# Side-chain chemistry at a nanobody interface with a Thermincola monooxygenase

The site on this target, an antibiotic biosynthesis monooxygenase from Thermincola, mixes the face of a helix with a neighbouring strand. Small alanines and larger hydrophobic residues lie among glutamates, so a binder must cover nonpolar surface while accommodating charged and hydrogen-bonding groups.

Target sequence: MIISIGRLVFKPGMEAKGLETVFENSALGAEQKGCLEATVLQNLDNPAEVLLISKWQDQVSYSNAITNLKRDPKARRLFLKVLPQLEKQPTYASYKILPT

The starting design is a 126-residue nanobody (VHH): EVQLQASGGGLVQAGGSLRLSCAASGRIALTGSAAWFRQAPGKEREFVTAIRWFSGSTSYTDSVKGRFTISRDNAKNTVYLEMNSLKPEDTAVYYCATRETYSSDLRLPEEEYDYWGQGTQVTVSS

Structure prediction before any mutation:
Amino acid sequence: MIISIGRLVFKPGMEAKGLETVFENSALGAEQKGCLEATVLQNLDNPAEVLLISKWQDQVSYSNAITNLKRDPKARRLFLKVLPQLEKQPTYASYKILPT
Amino acid sequence: EVQLQASGGGLVQAGGSLRLSCAASGRIALTGSAAWFRQAPGKEREFVTAIRWFSGSTSYTDSVKGRFTISRDNAKNTVYLEMNSLKPEDTAVYYCATRETYSSDLRLPEEEYDYWGQGTQVTVSS
């Protein structure tokens, strides 16, 4: 299992509109094959910052989902819609879960 | 915070139909789902059906397949349960519930739901 974390920072005044777009984008991504769980978090100290956290069956399923979304016209439209709402480029990283 | 209002229950004859509604106040989480549960007298609350807000994908417990249909209207933040060919064993209080986060399992135990409606009584007489 792996965890993907996307970080988005909205421009001042775009937070409400940006969240609408992010919720739709997150739902589309979460319903890709191999997604086990997904949530959207908002930074309590900076409401303009959100995290897109998702759990995936494995790295292959995550990589396939990204490829599928890049080819999906709806996903591309949502990405183009969110870009002007962001203060900076979004960042994404994938993580393995370490035993503790 | 989400508040859920379930309505549309009543008394019907066996073989009859009812339509339940569950309206959510506040914003729904598109990554989440809505479900109907029911509780008959003296029994535990049981899963009936669920729907994903975004895709509209559904799951049904076996005893209601082909008779019940769940649907949603995202613009109205409302989920519906159309119940046809009702049987006396469908008599229960029907509860709607919502879950904010995505899970690959659409049929989840009641502990996995974040918000609950008050319930609406459905009584099916023979």

Residues are numbered sequentially along each chain, without an antibody numbering scheme. All structures and binding outcomes here are computed, and none has been measured. Each trial mutates the reference, meaning the best design so far, and is compared with it.

## Trial 1: L30Y

Binder L30, in CDR1, rests against F23 and E24 on the target helix. With L30Y the modelled interface deteriorates, and the starting design remains the reference. The tyrosine only grazes target A27, and binder R27 loses its salt bridge to target E20. The rigid ring probably cannot settle where the leucine sits.

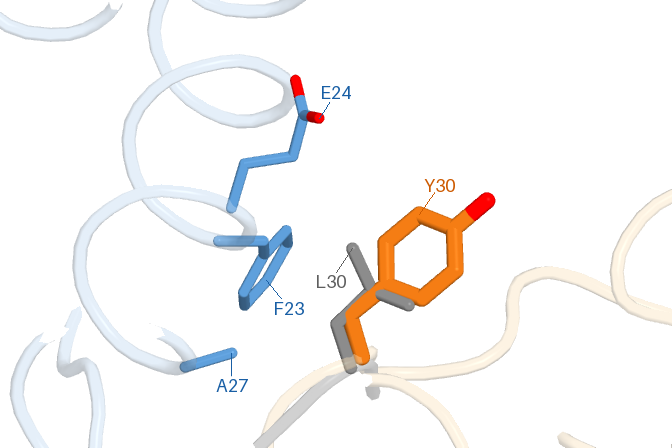
L30Y beside target F23, E24 and A27, with the old side chain in gray, the new one in orange and target residues in blue. Throughout, dashed lines are the polar contacts of just the one model drawn; a bond that most other predictions lack is treated as absent in the text.

## Trial 2: T101S and S104R

In CDR3, T101 lies against target T39, while S104 touches target L36 and shares a backbone hydrogen bond with it. The double mutant outperforms in silico and becomes the reference. S101 hydrogen-bonds to T39, and R104 keeps the contacts with L36. Binder T31 gains hydrogen bonds to target S26 and the F23 backbone, although the salt bridge to target E20 disappears. Better polar pairing may explain the gain, but neither mutation can be credited alone.

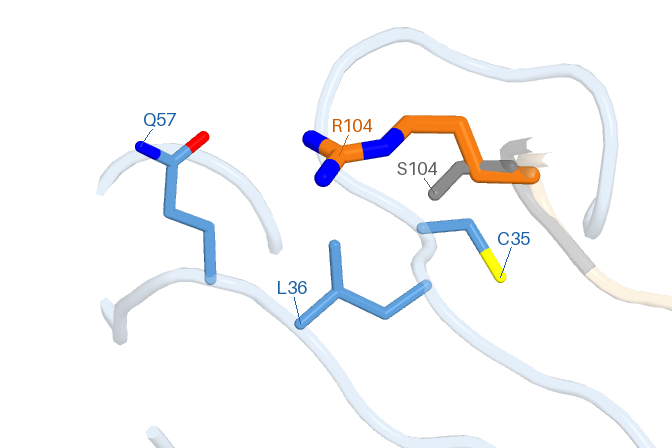
S104R with target C35, L36 and Q57.

## Trial 3: R107S

Binder R107, in CDR3, has no persistent contact with the target. R107S is predicted to be tolerated, with no clear gain, and is not kept. Serine also stays out of the interface, which suggests that the charge here matters little.

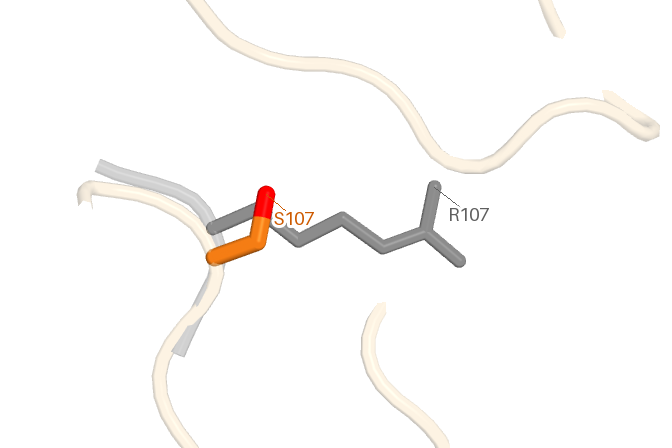
R107S, with no target residue near enough to draw.

## Trial 4: F54L and S101A

F54, in CDR2, covers target E24, A27, L28 and K74, and binder S101 hydrogen-bonds to target T39. Together, F54L and S101A are predicted to be severely damaging and are discarded. The variant has no reliable binding pose to inspect. Losing the broad aromatic surface, the hydroxyl or both could be responsible.

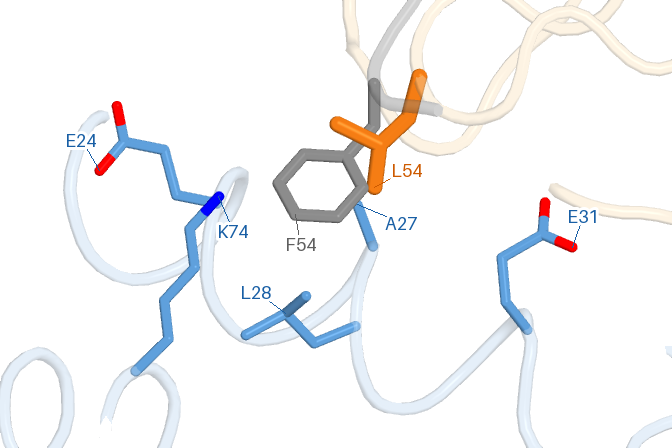
F54L with target E24, A27, L28, E31 and K74.

## Trial 5: L30M

Binder L30 contacts target F23 and E24. L30M leaves the modelled interface about as good as before, so the reference stands. Methionine retains F23 but not E24. A flexible hydrophobic chain of similar size appears to be an adequate substitute for leucine.

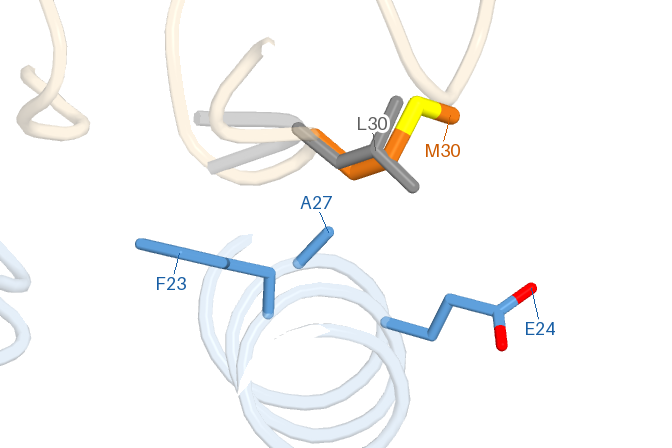
L30M with target F23, E24 and A27.

## Trial 6: R52K

R52, in CDR2, makes only marginal contact with target E31. The R52K variant is expected to be a much weaker binder and is dropped. Lysine forms a salt bridge with E31, but binder S55 loses its hydrogen bond to that glutamate, and binder T31 loses its bonds to target F23 and S26. The new ion pair may come at the cost of the surrounding arrangement.

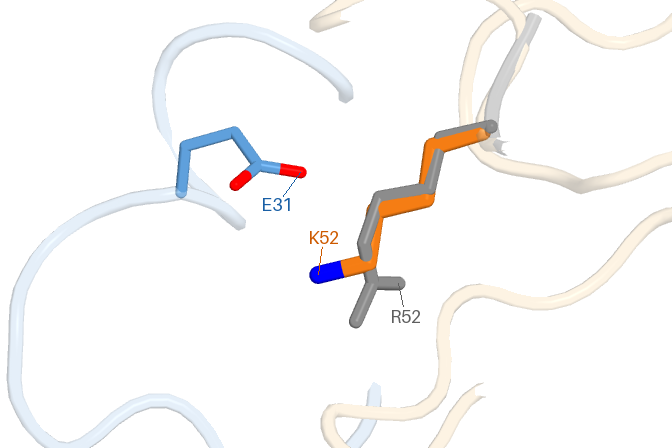
R52K with target E31.

## Trial 7: T31S

T31, in CDR1, hydrogen-bonds to target S26 and the F23 backbone, and nestles against S26 and A38. T31S underperforms in silico and is not retained. Serine touches only target A27. Binder A29 and F54 lose target F23 and K74, respectively, and binder S101 touches target T39 without a hydrogen bond. Because serine keeps the hydroxyl, the missing methyl group is the likely cause.

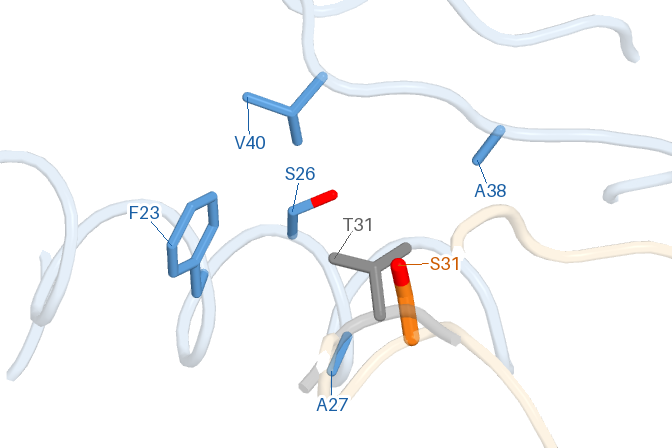
T31S with target F23, S26, A27, A38 and V40.

## Trial 8: L30G

L30G removes the binder side chain that meets target F23 and E24. The modelled interface deteriorates sharply, and the reference is unchanged. No convincing placement on the target emerges. Glycine offers no hydrophobic cover and makes the backbone more flexible, either of which could unsettle CDR1.

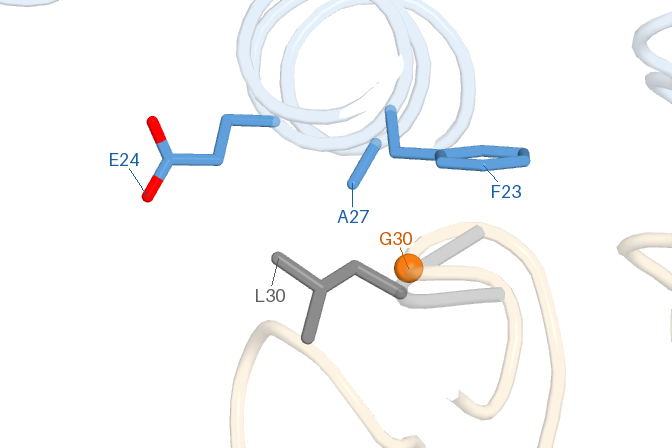
L30G with target F23, E24 and A27.

## Trial 9: R27H and R104K

R27, in CDR1, leans on target F23, while binder R104 touches target L36 and bonds to its backbone. The paired mutations make no appreciable difference in silico and are not adopted. H27 contacts target E20 and F23, K104 preserves the L36 contacts, and binder T31 loses its bond to target S26. The hydrogen bond at position 104 uses the main chain, which plausibly leaves some freedom in the side chain.

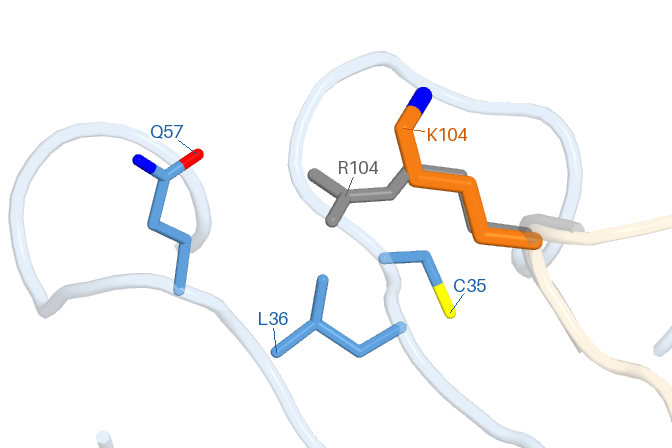
R104K with target C35, L36 and Q57.

## Trial 10: R27P and S101D

Binder R27 contacts target F23, and binder S101 hydrogen-bonds to target T39. Combining R27P with S101D is expected to give a far weaker binder, so neither is kept. The prediction yields no dependable complex. Proline could distort CDR1, and aspartate brings a negative charge toward an already acidic site, but their effects cannot be separated.

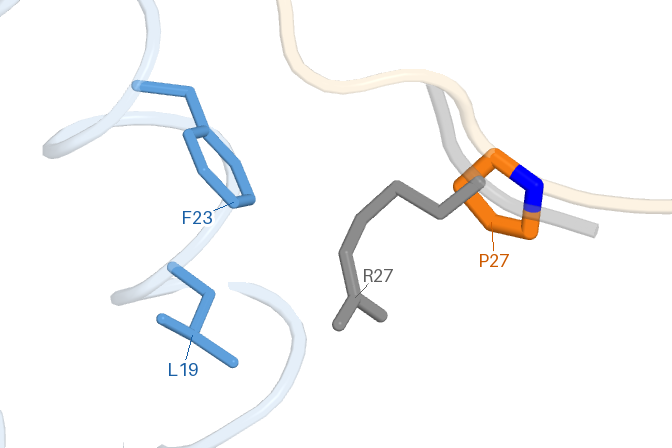
R27P laid onto the earlier design's pose, with target L19 and F23.

## Trial 11: E100A

E100, in CDR3, makes no lasting contact with the target. E100A is predicted to be advantageous, and this variant becomes the reference. Alanine makes no lasting contact either, and binder L30 loses target F23, so the contacts do not explain the gain. Removing a negative charge may ease repulsion from the target's glutamates.

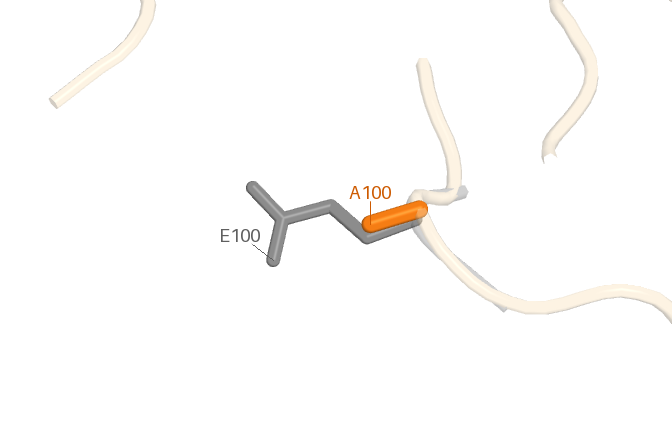
E100A, with no target residue within drawing range.

## Trial 12: Y102R

Y102, in CDR3, spreads over target A30, C35, L36, E37 and A38, and pairs with A38 through a backbone hydrogen bond. Y102R underperforms by a wide margin in silico and is rejected. Arginine keeps that bond, adds another to the target A30 backbone and forms a salt bridge with target E31. However, it loses C35 and L36, and binder S55 no longer bonds to E31, which binder F54 now touches. The added polar contacts apparently cannot replace the ring's coverage.

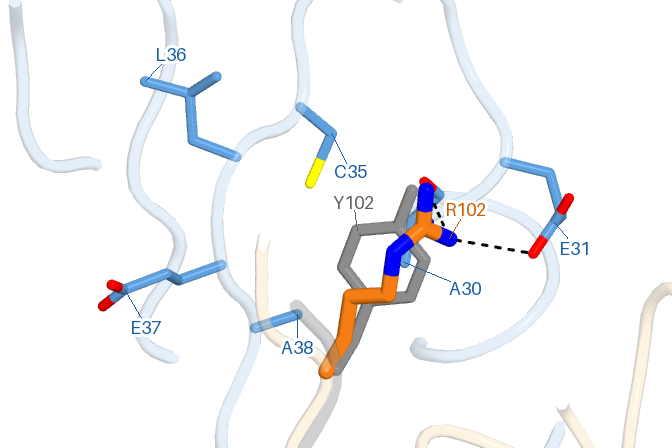
Y102R with target A30, E31, C35, L36, E37 and A38.

## Trial 13: F54Y

In the current reference, binder F54 lies over target A27 and L28. F54Y is predicted to be neutral and is not carried forward. Tyrosine keeps both contacts and reaches target E24, while binder R27 gains contact with target A16, including a hydrogen bond to its backbone. The shared ring probably does the useful work, with the hydroxyl adding little.

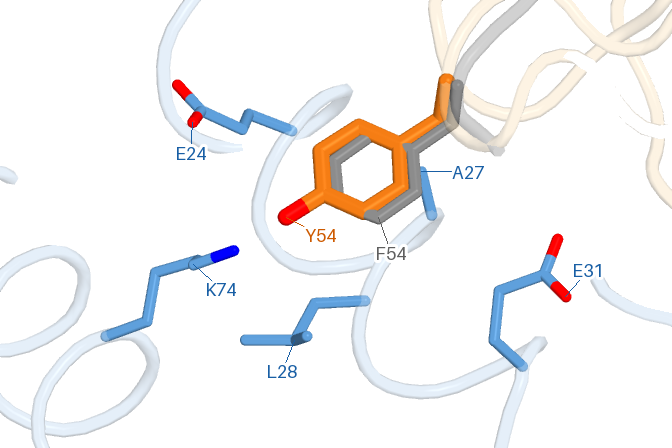
F54Y with target E24, A27, L28, E31 and K74.

## Trial 14: L30M

L30M is now tested in the E100A background, where binder L30 touches only target E24. The variant performs on a par with the reference in silico, and leucine stays. Methionine makes the same contact, supporting the inference that these aliphatic side chains are interchangeable here.

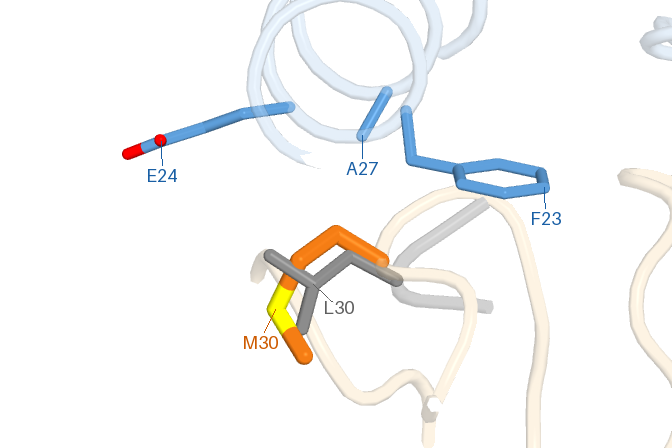
L30M with target F23, E24 and A27.

## Trial 15: L30N and F54Y

Binder L30 meets target E24, and binder F54 covers target A27 and L28. With both mutations the modelled interface deteriorates, and the pair is set aside. N30 merely brushes target F23, E24 and A27. Y54 keeps the ring's contacts and hydrogen-bonds to target K74, while binder R27 picks up target L19. Since F54Y alone is neutral in this background, the shorter, polar asparagine is the likelier cause.

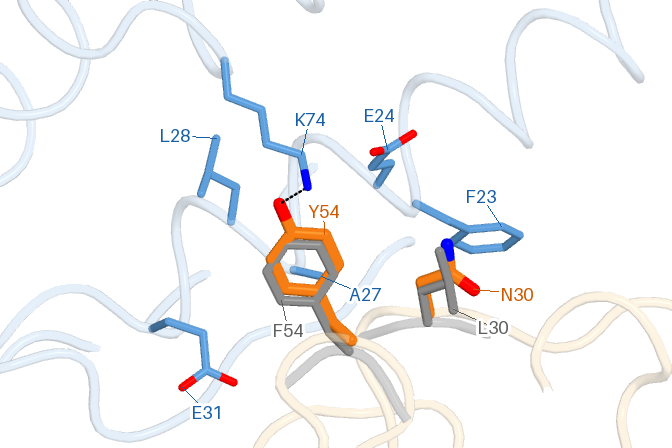
L30N and F54Y with target F23, E24, A27, L28, E31 and K74.

## Trial 16: L30F and R104Y

Binder L30 contacts target E24, and binder R104 holds target L36 through side-chain contact and a backbone bond. The double mutant is expected to be a weaker binder and does not replace the reference. Y104 preserves the L36 contacts, whereas F30 only skims target F23 and A27. The resemblance to L30Y suggests a poorly fitting ring at position 30, though R104Y may contribute.

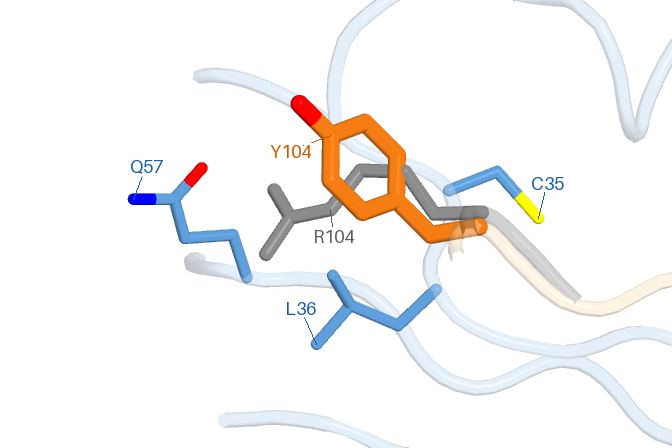
R104Y with target C35, L36 and Q57.

## Trial 17: T31K

Binder T31 hydrogen-bonds to the backbone of target F23 and sits against target S26 and A38. T31K is predicted to be highly damaging and is discarded. Lysine bonds to S26 and touches S26, A27 and A38 on the target, but the F23 bond is gone and binder A29 also loses F23. A long, charged side chain is probably costly to bury between helix and strand.

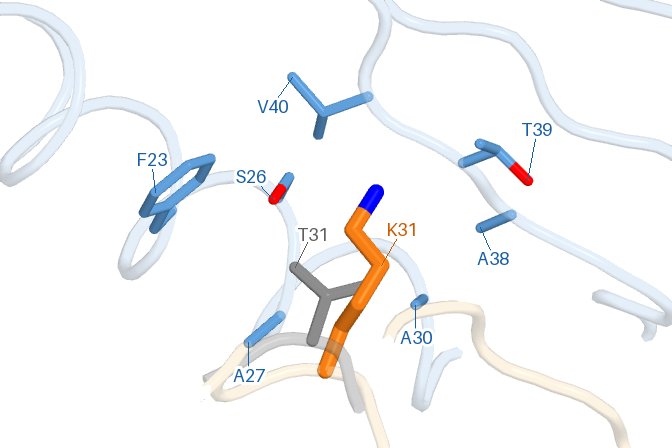
T31K with target F23, S26, A27, A30, A38, T39 and V40.

## Trial 18: T31I

T31I replaces the same binder threonine, which bonds to the target F23 backbone and contacts S26 and A38. The modelled interface improves, and the variant becomes the reference. Isoleucine gives up the hydrogen bond but fits against target S26, A27, A30 and A38. Binder L30 regains target F23, and binder Y102 adds target E31. Taken with the serine and lysine results, this suggests that branched, nonpolar bulk matters more here than hydrogen bonding.

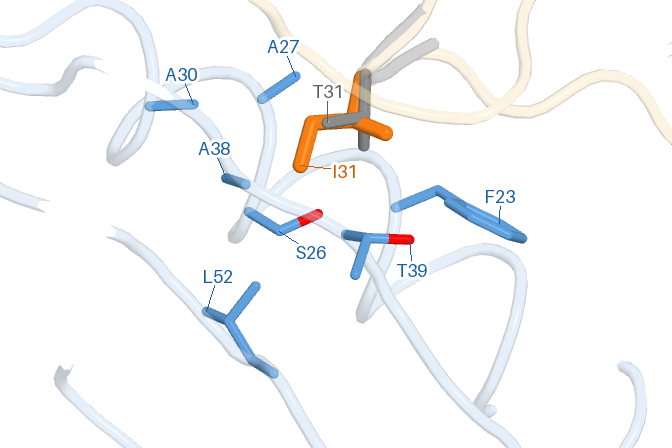
T31I with target F23, S26, A27, A30, A38, T39 and L52.

## Trial 19: Y102K

Binder Y102 spans target A30, E31 and C35 through A38, with a backbone bond to A38. Y102K underperforms in silico, and tyrosine is retained. Lysine keeps that bond and adds others to the target A30 and C35 backbones, but loses E31, L36 and E37. Binder I31 gains target T39, binder F54 and S55 settle against target E31, and binder L30 loses target F23. As with arginine, a slender cation seems a poor substitute for the broad ring.

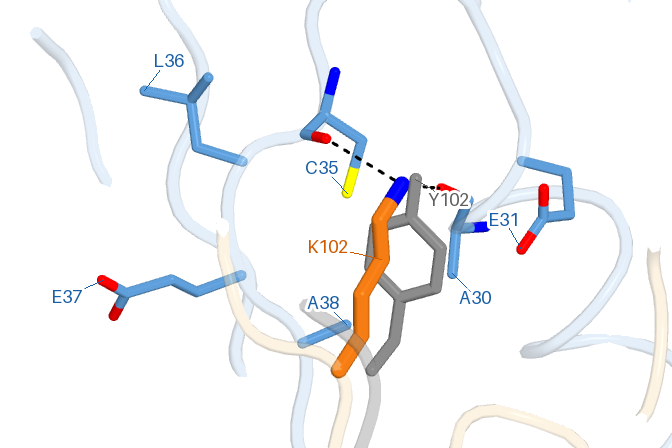
Y102K with target A30, E31, C35, L36, E37 and A38.

## The resulting design and what the target favors

The best design is the trial 18 variant, which carries T31I, E100A, T101S and S104R. Its interface is predicted with confidence, and it is expected to be a much stronger binder than the starting design.

Final sequence: EVQLQASGGGLVQAGGSLRLSCAASGRIALIGSAAWFRQAPGKEREFVTAIRWFSGSTSYTDSVKGRFTISRDNAKNTVYLEMNSLKPEDTAVYYCATRASYSRDLRLPEEEYDYWGQGTQVTVSS

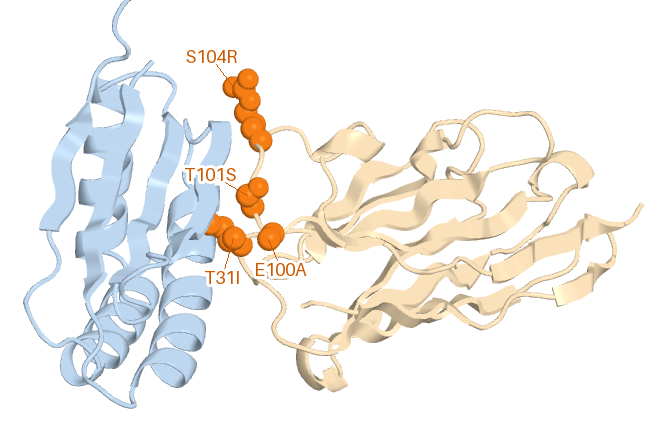
The final complex, with the target in pale blue, the binder in pale orange and side chains that differ from the start as orange spheres.

Along the target helix, the predictions favor well-fitted hydrophobic side chains. Binder position 31 does best with isoleucine, which bridges target S26, A27, A30 and A38. Position 30 suits leucine or methionine beside target F23 and E24, and position 54 accepts phenylalanine or tyrosine over target A27 and L28. Binder R27 and A29 add cover on target F23, with R27 also reaching L19 and the A16 backbone.

Toward the strand, the predictions favor keeping tyrosine at binder position 102, along with the backbone hydrogen bonds from positions 102 and 104 to target A38 and L36. They also favor retaining binder R52 and the bond from S55 to target E31, and prefer alanine to glutamate at position 100. Serine at 101 and arginine at 104 are supported only as a pair.

The modelled results argue against glycine, and probably aromatic or short polar residues, at binder position 30, against serine or lysine at 31, and against a cation at 102. The pairs F54L with S101A and R27P with S101D also fare badly. New salt bridges to target E31 accompany large predicted losses, so an added ion pair is no reason to give up close packing or existing hydrogen bonds.